# Nanobody design against a Streptomyces helicase associated domain protein

Target, a helicase associated domain protein from Streptomyces (possibly a single domain of it): QAPPQPAGRAARQKRQLDHGLAAVEAFRAREGHLDIRQRDTVTLDGEEFKVGQWLNNLRKRWDTLPEDHLQAVTAAGLTPLAQPAHPTSP

Starting nanobody (VHH), numbered sequentially along the chain: DVQLQESGGGSVQAGGSLTLSCTASGLTGDILRMGWYRQAPGKERELIATILSGGETVYKDSVQGRFIITRDNTGDNTKSTVTLQMNRLKPEDTAVYYCNTALISTSQETWGQGTRVTVSS

Here is the predicted structure of the unmutated complex.
């Protein structure tokens, strides 16, 4: 059986979560709200980040998030279910 | 309980610079984010700049490249200080600037009392 994962893997996974949360904060700064749609993107440090796809993927695994990840995403204002966007948006 | 102490506001001419400071004390857990919002008269409060626990920074597009947020962690784990260097200020930057912090372990944000910044043409 493989040995337990080292503490560095957990830290890398948390940094990856924090990078996505930075993209969420960038969206909030640009738009003034957190109604992030699947195709939405933001610029983070001069590069495009597909924040909509990131959030969609986060929601698919929401029920299995580690407790510290769950606390962080909840504190950032994210929810396990998308709220319906207004249908008339272009 | 988290307490925020703000400083640094004032009046400057367009093109000038100001530095805002915010110290959070009474920290009992990891900070999710710390930064500034601003509110101009008759407008809603808007996010200007924030720094996340991992050191990543986020800016409103209109201040990107002019404002610089940094965090200075002194040797006291119960305190954290962020500064906002505001360069090439414009009259539209006139607002009350509020320090804001959120801990990962809570659902509530903590807000400062506000620091007025006035930029005259």
């Amino acid at each position: 059986q493989a040995p337990p994962q080292p503490a560095g893997r957990a830290a890398r996974q948390k940094r990856q979560l924090d990078h996505g949360l930075a993209a969420v904060e960038a969206f909030r700064a640009r738009e003034g709200h957190l109604d992030i749609r699947q195709r939405d993107t933001v610029t983070l440090d001069g590069e495009e980040f597909k924040v909509g796809q990131w959030l969609n993927n986060l929601r698919k695994r929401w029920d299995t998030l580690p407790e510290d990840h769950l606390q962080a995403v909840t504190a950032a204002g994210l929810t396990p279910l998308a709220q319906p966007a207004h249908p008339t948006s272009p | 309980d988290v307490q925020l102490q703000e400083s640094g506001g004032g009046s400057v001419q367009a093109g000038g610079s100001l530095t805002l400071s915010c110290t959070a004390s009474g920290l009992t857990g990891d900070i999710l984010r710390m930064g500034w919002y601003r509110q101009a008269p008759g407008k809603e409060r808007e996010l200007i700049a924030t720094i996340l626990s991992g050191g990543e920074t986020v800016y409103k597009d209109s201040v990107q490249g002019r404002f610089i947020i940094t965090r200075d962690n002194t040797g006291d784990n119960t305190k954290s200080t962020v500064t906002l260097q505001m360069n090439r200020l414009k009259p539209e930057d006139t607002a009350v600037y509020y320090c804001n912090t959120a801990l990962i372990s809570t659902s509530q944000e903590t807000w400062g009392q506000g620091t007025r910044v006035t930029v005259s043409s």

All structures and effects described here were computed by structure prediction, not measured, and may not reflect real binding.

Round 1. With Glu56Gln in CDR2, the nanobody's affinity for the target was predicted to hold steady. Glu56 had formed a hydrogen bond with target His19 and lain against both His19 and Ala22. Gln56, similar in size but uncharged, kept only the Ala22 contact, while binder Ser107 came to rest on target Ala75. The hydrogen bond may have been worth little, or the new contact may have offset its loss. The starting design remained the parent sequence.

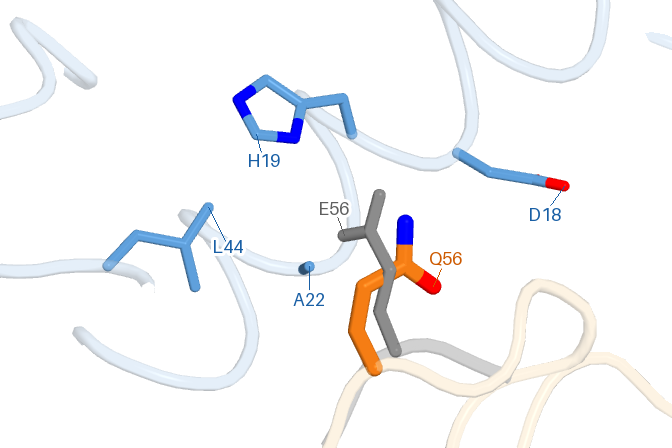
Glu56Gln near target Asp18, His19 and Ala22, with the old side chain in gray, the new one in orange and target residues in blue. Here and below, any dashes link polar atoms that lie close in one sampled model; some don't hold up in repeat predictions, and the text doesn't count them.

Round 2. The Leu52Arg variant, altered in CDR2, was expected to bind less strongly. Leu52 had rested on Leu21 and Ala22, a nonpolar patch on a target helix. With arginine, the model could not place the nanobody reliably, so no new contacts could be assigned. A long, charged side chain was probably a poor match for a spot where leucine fitted closely. The replacement was dropped.

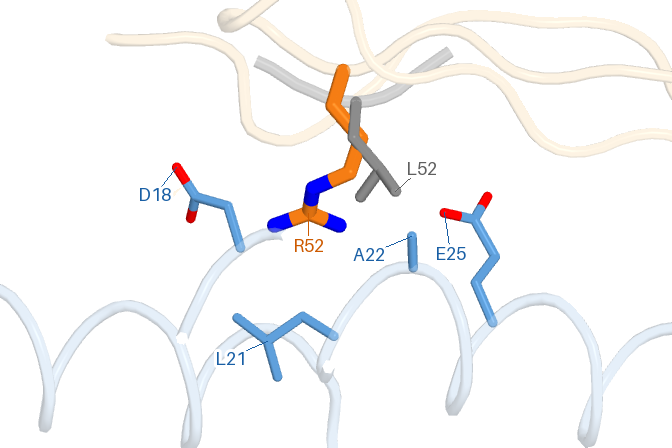
Leu52Arg beside target Asp18, Leu21, Ala22 and Glu25.

Round 3. Arg33Ile, in CDR1, was examined next. Predicted binding was diminished by it. Arg33 had formed a salt bridge with target Glu25, although it also lay near the like charge of target Arg28. Isoleucine cannot pair with a carboxylate, and the variant had no dependable binding position. This suggested that the salt bridge was worth more than any repulsion from Arg28. Arginine was kept.

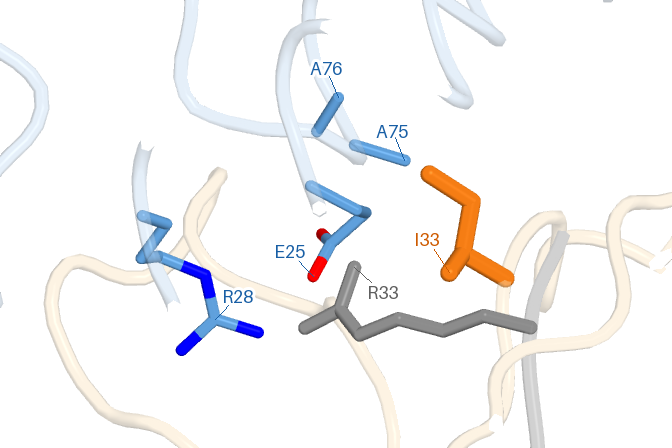
Arg33Ile with target Glu25, Arg28, Ala75 and Ala76.

Round 4. The computed effect of Leu32Tyr, in CDR1, on binding was favorable. Leu32 had touched Ala75 and Ala76 on a second target helix. Tyr32 kept those contacts, reached across to target Leu21 and formed a hydrogen bond with target Glu25. Tyrosine offers a broad ring for nonpolar surfaces and a hydroxyl for polar partners, which seemed to suit a site with alanines on one side and a carboxylate on the other. This variant became the parent sequence.

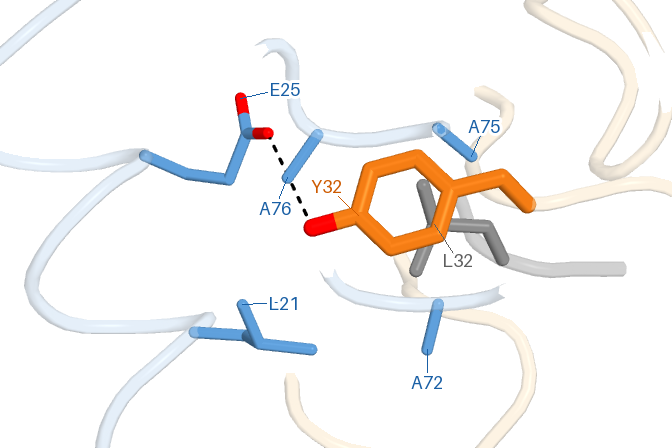
Leu32Tyr among target Leu21, Glu25, Ala72, Ala75 and Ala76.

Round 5. When the binder carried Gly54Lys in CDR2, its predicted affinity fell. Gly54 had only grazed target Asp18. Lys54 lay against Asp18 but also brought its positive charge close to target Lys14. Binder Glu56 lost its hydrogen bond to His19 and its contact with Ala22, and moved away from target Asp45, while binder Tyr32 gained packing against Glu25. Adding a side chain may have disturbed the loop's fit, with charge repulsion as a possible further cost. Glycine was kept.

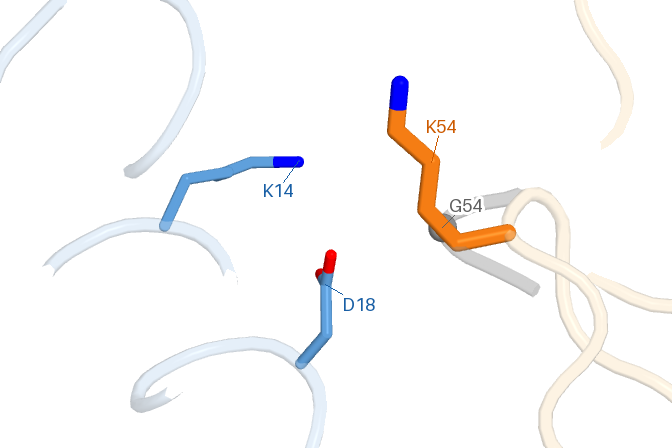
Gly54Lys next to target Lys14 and Asp18.

Round 6. The Glu56Ser variant was expected to bind about as strongly as the parent sequence. The short serine only brushed target Asp18, His19 and Ala22, giving up the hydrogen bond to His19, and binder Ile104 lost contact with target Ala72. Serine also removed a negative charge that had sat near target Asp45, which may have compensated. Together with round 1, this suggested that position 56 was tolerant. The parent sequence was unchanged.

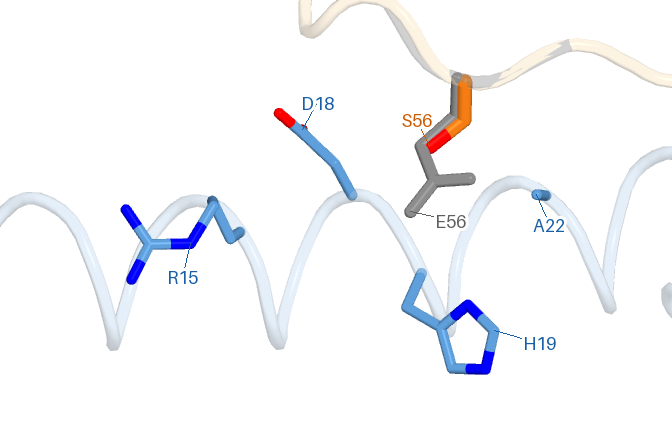
Ser56 in place of Glu56, shown with target Arg15, Asp18, His19 and Ala22.

Round 7. This round tested Tyr32Arg. Modelled binding was greatly diminished by it. Tyr32 had covered target Leu21, Ala75 and Ala76 while hydrogen bonding to Glu25, and the arginine variant gave no trustworthy complex. Arginine could in principle have paired with Glu25, but the site was largely nonpolar and had accommodated both leucine and tyrosine. Burying a charge there was probably costly. Tyr32 stayed.

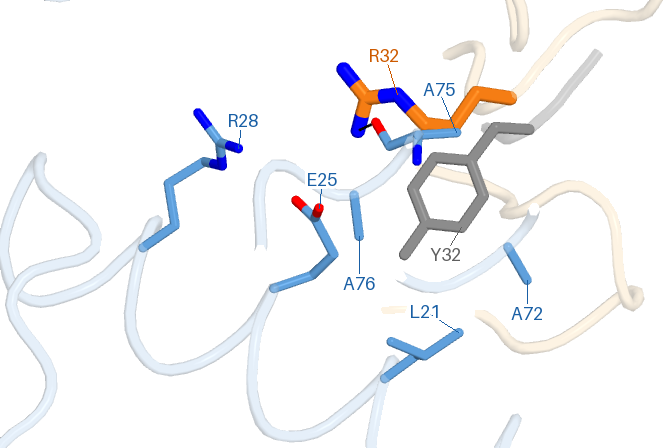
Tyr32Arg surrounded by target Leu21, Glu25, Arg28, Ala75 and Ala76.

Round 8. The combined effect of Tyr32Val and Val58Arg on binding was predicted to be strongly detrimental. Val58, in CDR2, had sat against target Ala22, Glu25 and Ala26, on the helix that Tyr32 also reached. The model found no reliable arrangement for the variant. Valine at 32 lacked tyrosine's reach and hydroxyl, and arginine at 58 may have been too large for so close an approach, but their shares of the loss could not be separated. Neither was retained.

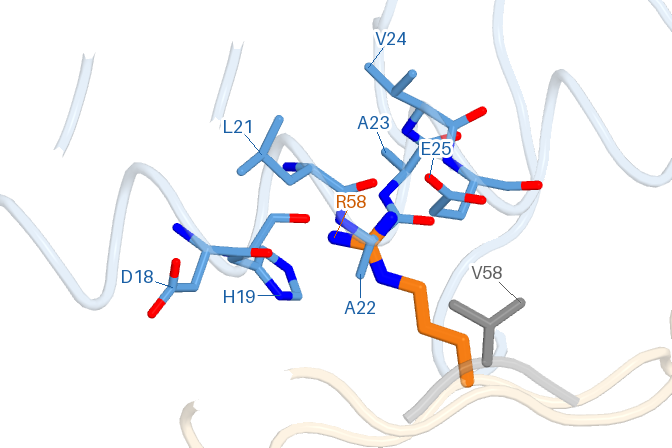
Val58Arg near target Ala22 and Glu25, with the variant superposed on the parent complex.

Round 9. With Leu52Tyr, the binder's computed affinity fell sharply. In the parent sequence, Leu52 fitted against target Leu21, Ala22 and Glu25. With tyrosine there, the nanobody's position on the target became uncertain. Since both arginine and tyrosine had fared worse than leucine, a likely explanation was limited room against the helix, whether the larger side chain was charged or aromatic. Leu52 was kept.

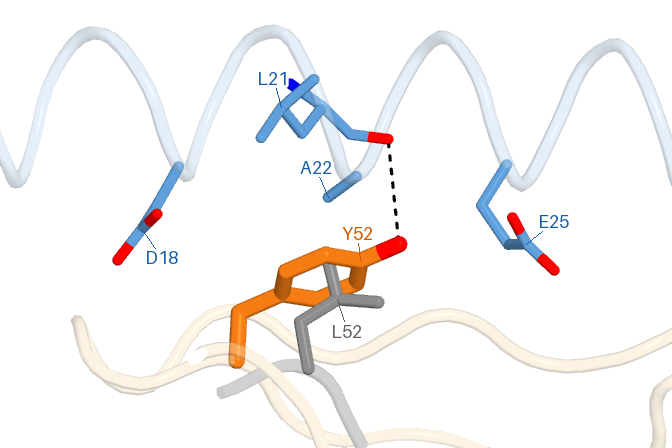
Leu52Tyr facing target Asp18, Leu21, Ala22 and Glu25.

Round 10. The variant combining Tyr32Lys and Leu52Phe was expected to bind less strongly. It altered both of the residues that rested on target Leu21, and no well-defined complex resulted. Lysine brought a charge to the mostly nonpolar site of Tyr32, and phenylalanine brought a ring to the site of Leu52. Rounds 7 and 9 made either a plausible cause, but neither was isolated. Both were discarded.

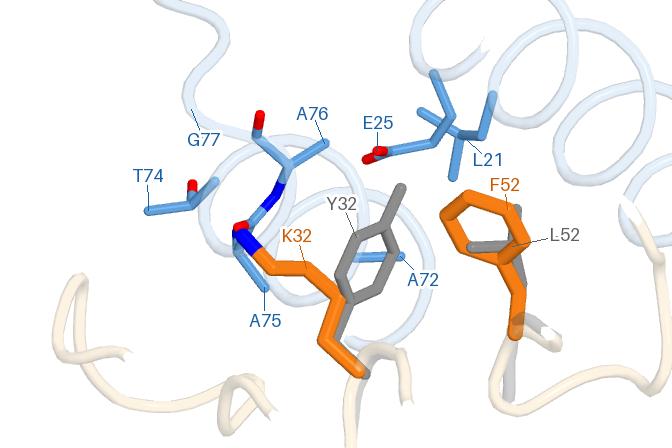
Tyr32Lys and Leu52Phe with target Leu21, Glu25, Ala75 and Ala76, the variant superposed on the parent complex.

Round 11. Val58Glu was examined on its own. Predicted binding was greatly diminished by it. Val58 had provided a compact nonpolar surface for target Ala22, Ala26 and the side of Glu25. The glutamate variant could not be positioned with confidence. A longer side chain carrying a carboxylate would probably have fitted poorly over the alanines and been repelled by Glu25. Valine remained.

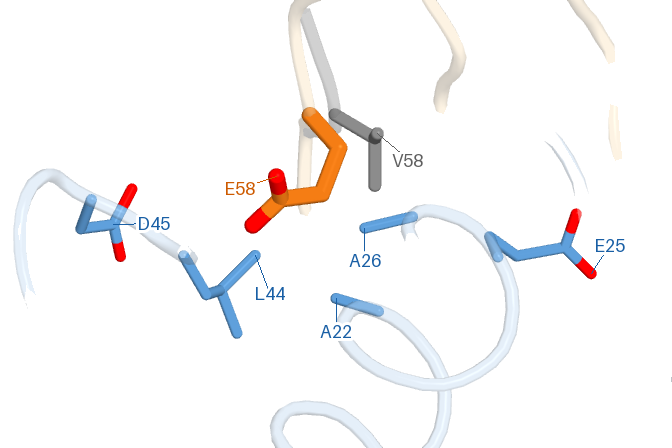
Val58Glu near target Ala22, Glu25, Ala26 and Asp45, with the variant overlaid on the parent complex.

Round 12. The modelled effect of Tyr32Met together with Gly54Asn was strongly detrimental to binding. Methionine kept position 32 nonpolar but lacked the ring and the hydroxyl that could bond to target Glu25. Asparagine added a side chain where glycine had just skimmed target Asp18. The predicted complex was too uncertain to show new contacts, and either replacement, or both, could have been responsible. The parent sequence stood.

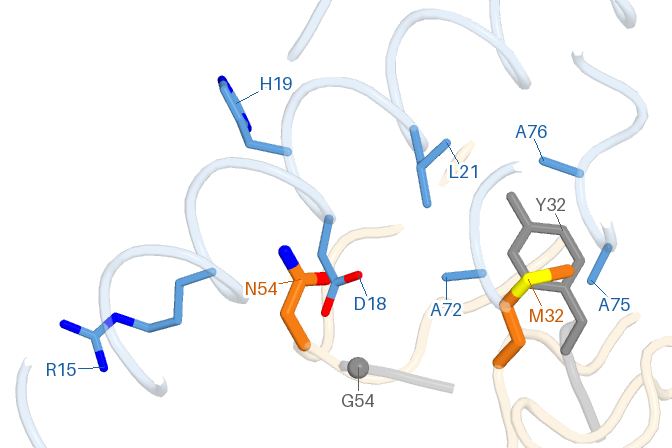
Tyr32Met and Gly54Asn with target Asp18, His19, Leu21, Ala75 and Ala76.

Round 13. When the binder carried Gly54Pro, its affinity was predicted to fall. Pro54 made fuller contact with target Asp18 than glycine had, and binder Glu56 no longer sat near the like charge of target Asp45. These contacts did not explain the loss. Because lysine had also done worse here, the CDR2 loop may have depended on glycine's small size or backbone freedom. Gly54 was retained.

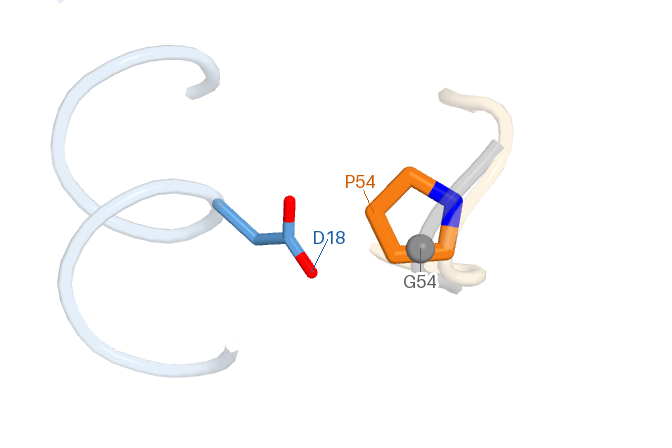
Gly54Pro beside target Asp18.

Round 14. The Ala102Val variant, altered in CDR3, was expected to bind much more strongly. Ala102 had made no consistent contact with the target. Val102 reached target Ala75, which binder Tyr32 also touched. The slightly larger, branched side chain probably filled a gap over this nonpolar part of the helix, shielding it from water without adding a charge. The variant, carrying Tyr32 and Val102, became the parent sequence.

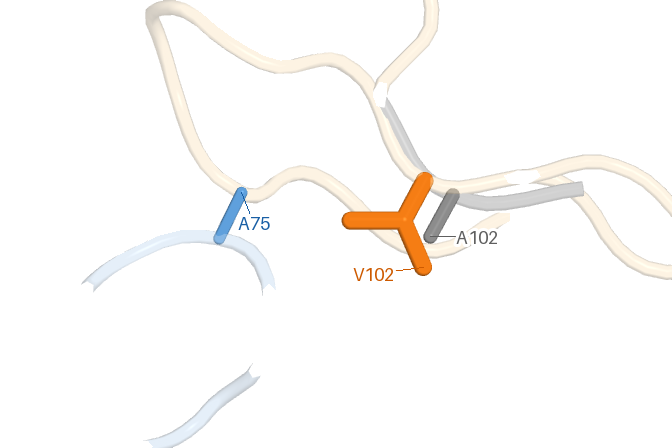
Ala102Val opposite target Ala75.

Round 15. Arg33Tyr and Glu56Ser were examined together. Computed binding was greatly diminished by the pair. Tyr33 lay against target Glu25 but could not reproduce arginine's salt bridge. Ser56 lost the hydrogen bond to target His19 and made only glancing contact with Ala22. Glu56Ser alone had been neutral in an earlier parent sequence, so the missing salt bridge was the likelier cause, although the replacements may have compounded each other. Neither was carried forward.

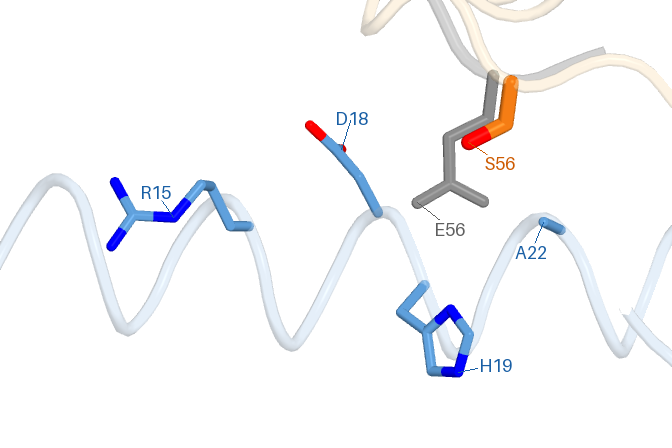
Glu56Ser with target Arg15, Asp18, His19 and Ala22.

Round 16. The joint effect of Thr57Ile and Ile104Leu on binding was predicted to be favorable. Position 57, in CDR2, had no lasting contact with the target as either threonine or isoleucine. In CDR3, Leu104 rested on target Gln71 and Ala72, just as Ile104 had. The contacts therefore did not account for the gain, and it could not be assigned to either replacement. Both entered the parent sequence.

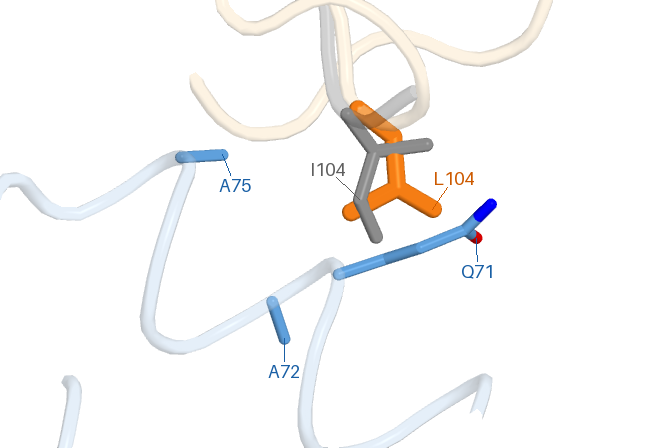
Ile104Leu alongside target Gln71, Ala72 and Ala75.

Round 17. With Leu104Glu, the binder's modelled affinity held roughly steady. Glu104 kept the contacts with target Gln71 and Ala72, and binder Tyr32 gained packing against target Glu25. Position 104 may have been exposed enough for glutamate's carbon chain to lie on the helix while its charge stayed in water. With no clear advantage to the replacement, Leu104 stayed.

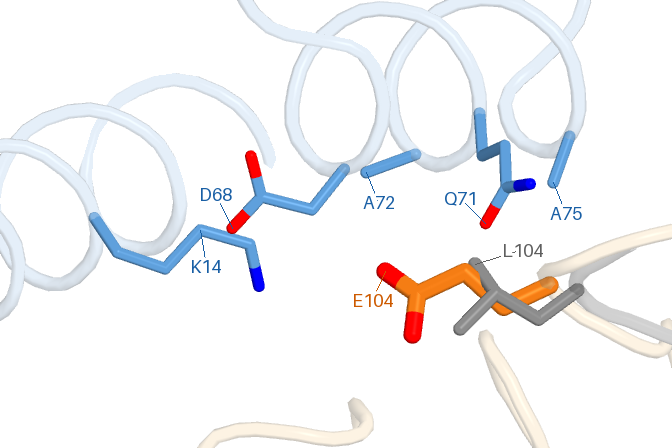
Leu104Glu near target Asp68, Gln71, Ala72 and Ala75.

Round 18. The variant with Arg33Tyr alone was expected to bind less strongly. Tyr33 again lay against target Glu25 without a salt bridge, and binder Leu52 lost its contact with target Ala22. Removing the positive charge near target Arg28 evidently did not make up for this. As with isoleucine in round 3, the result pointed to the value of a charged partner for Glu25. Arg33 was kept.

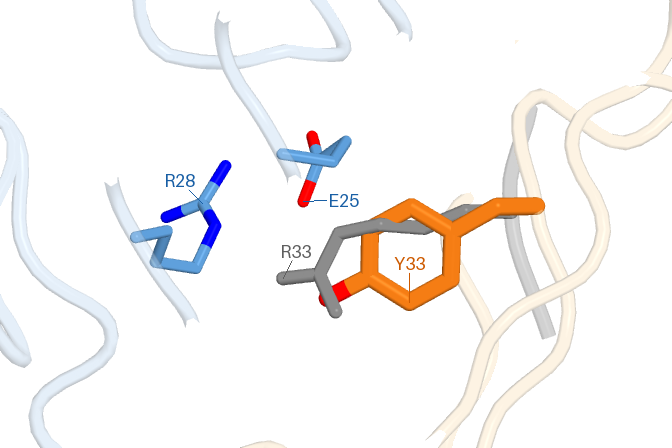
Arg33Tyr with target Glu25 and Arg28.

Round 19. Val58Tyr was examined. Predicted binding was greatly diminished by it. Tyr58 kept contact with target Ala26 but left Ala22 and Glu25 for Ala29, further along the helix. In the binder framework, Leu47 lost contact with target Arg28, and Lys60 lost both its packing on Ala29 and its hydrogen bond to that residue's backbone. Binder Tyr37 gained a hydrogen bond to Arg28 and binder Glu56 touched Asp18, apparently without compensating. The bulky ring had probably pushed the interface out of its close fit. Val58 was retained.

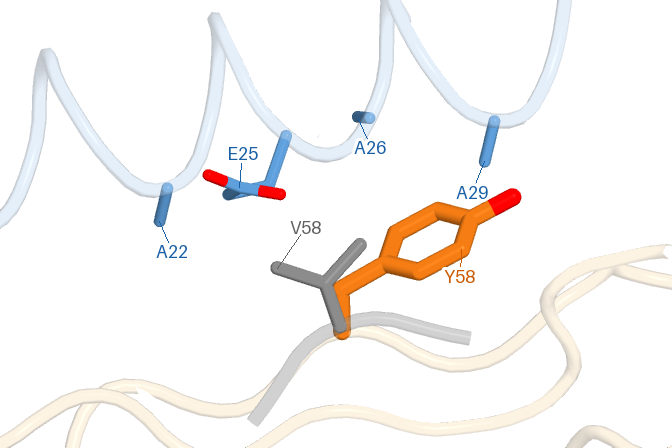
Val58Tyr against target Ala22, Glu25, Ala26 and Ala29.

The best design overall came from round 16 and carried Leu32Tyr, Thr57Ile, Ala102Val and Ile104Leu. Its interface was modelled with confidence, and it was predicted to bind much more strongly than the starting nanobody.

Final sequence: DVQLQESGGGSVQAGGSLTLSCTASGLTGDIYRMGWYRQAPGKERELIATILSGGEIVYKDSVQGRFIITRDNTGDNTKSTVTLQMNRLKPEDTAVYYCNTVLLSTSQETWGQGTRVTVSS

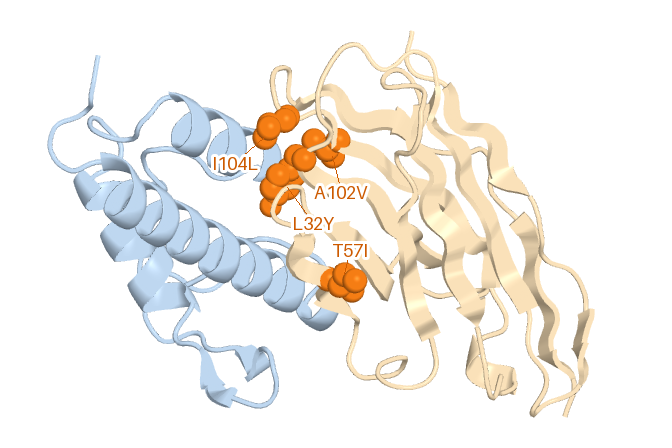
The whole final complex, with the target in pale blue, the binder in pale orange and the side chains that differ from the start as orange spheres.

The predictions favored a binder that covered the alanine-rich faces of two target helices and gave polar partners to target Glu25. At binder position 33 they favored arginine, for its salt bridge to Glu25. At 32 they favored tyrosine, which hydrogen bonded to Glu25 while covering Ala75 and Ala76. Modestly sized aliphatic side chains suited the remaining close contacts: Leu52 on target Leu21 and Ala22, Val58 on Ala22 and Ala26, and Val102 on Ala75. Framework Leu47 and Lys60 completed the interface around target Arg28 and Ala29, though neither was varied.

Binder positions 56 and 104 were more permissive, accepting glutamine or serine and glutamate, respectively, with little predicted change. Ile57 and Leu104 were favored as a pair, for reasons that remained unclear. The predictions argued against removing the positive charge at 33, introducing one at 32, placing large or charged side chains at 52 or 58, and replacing the glycine at 54.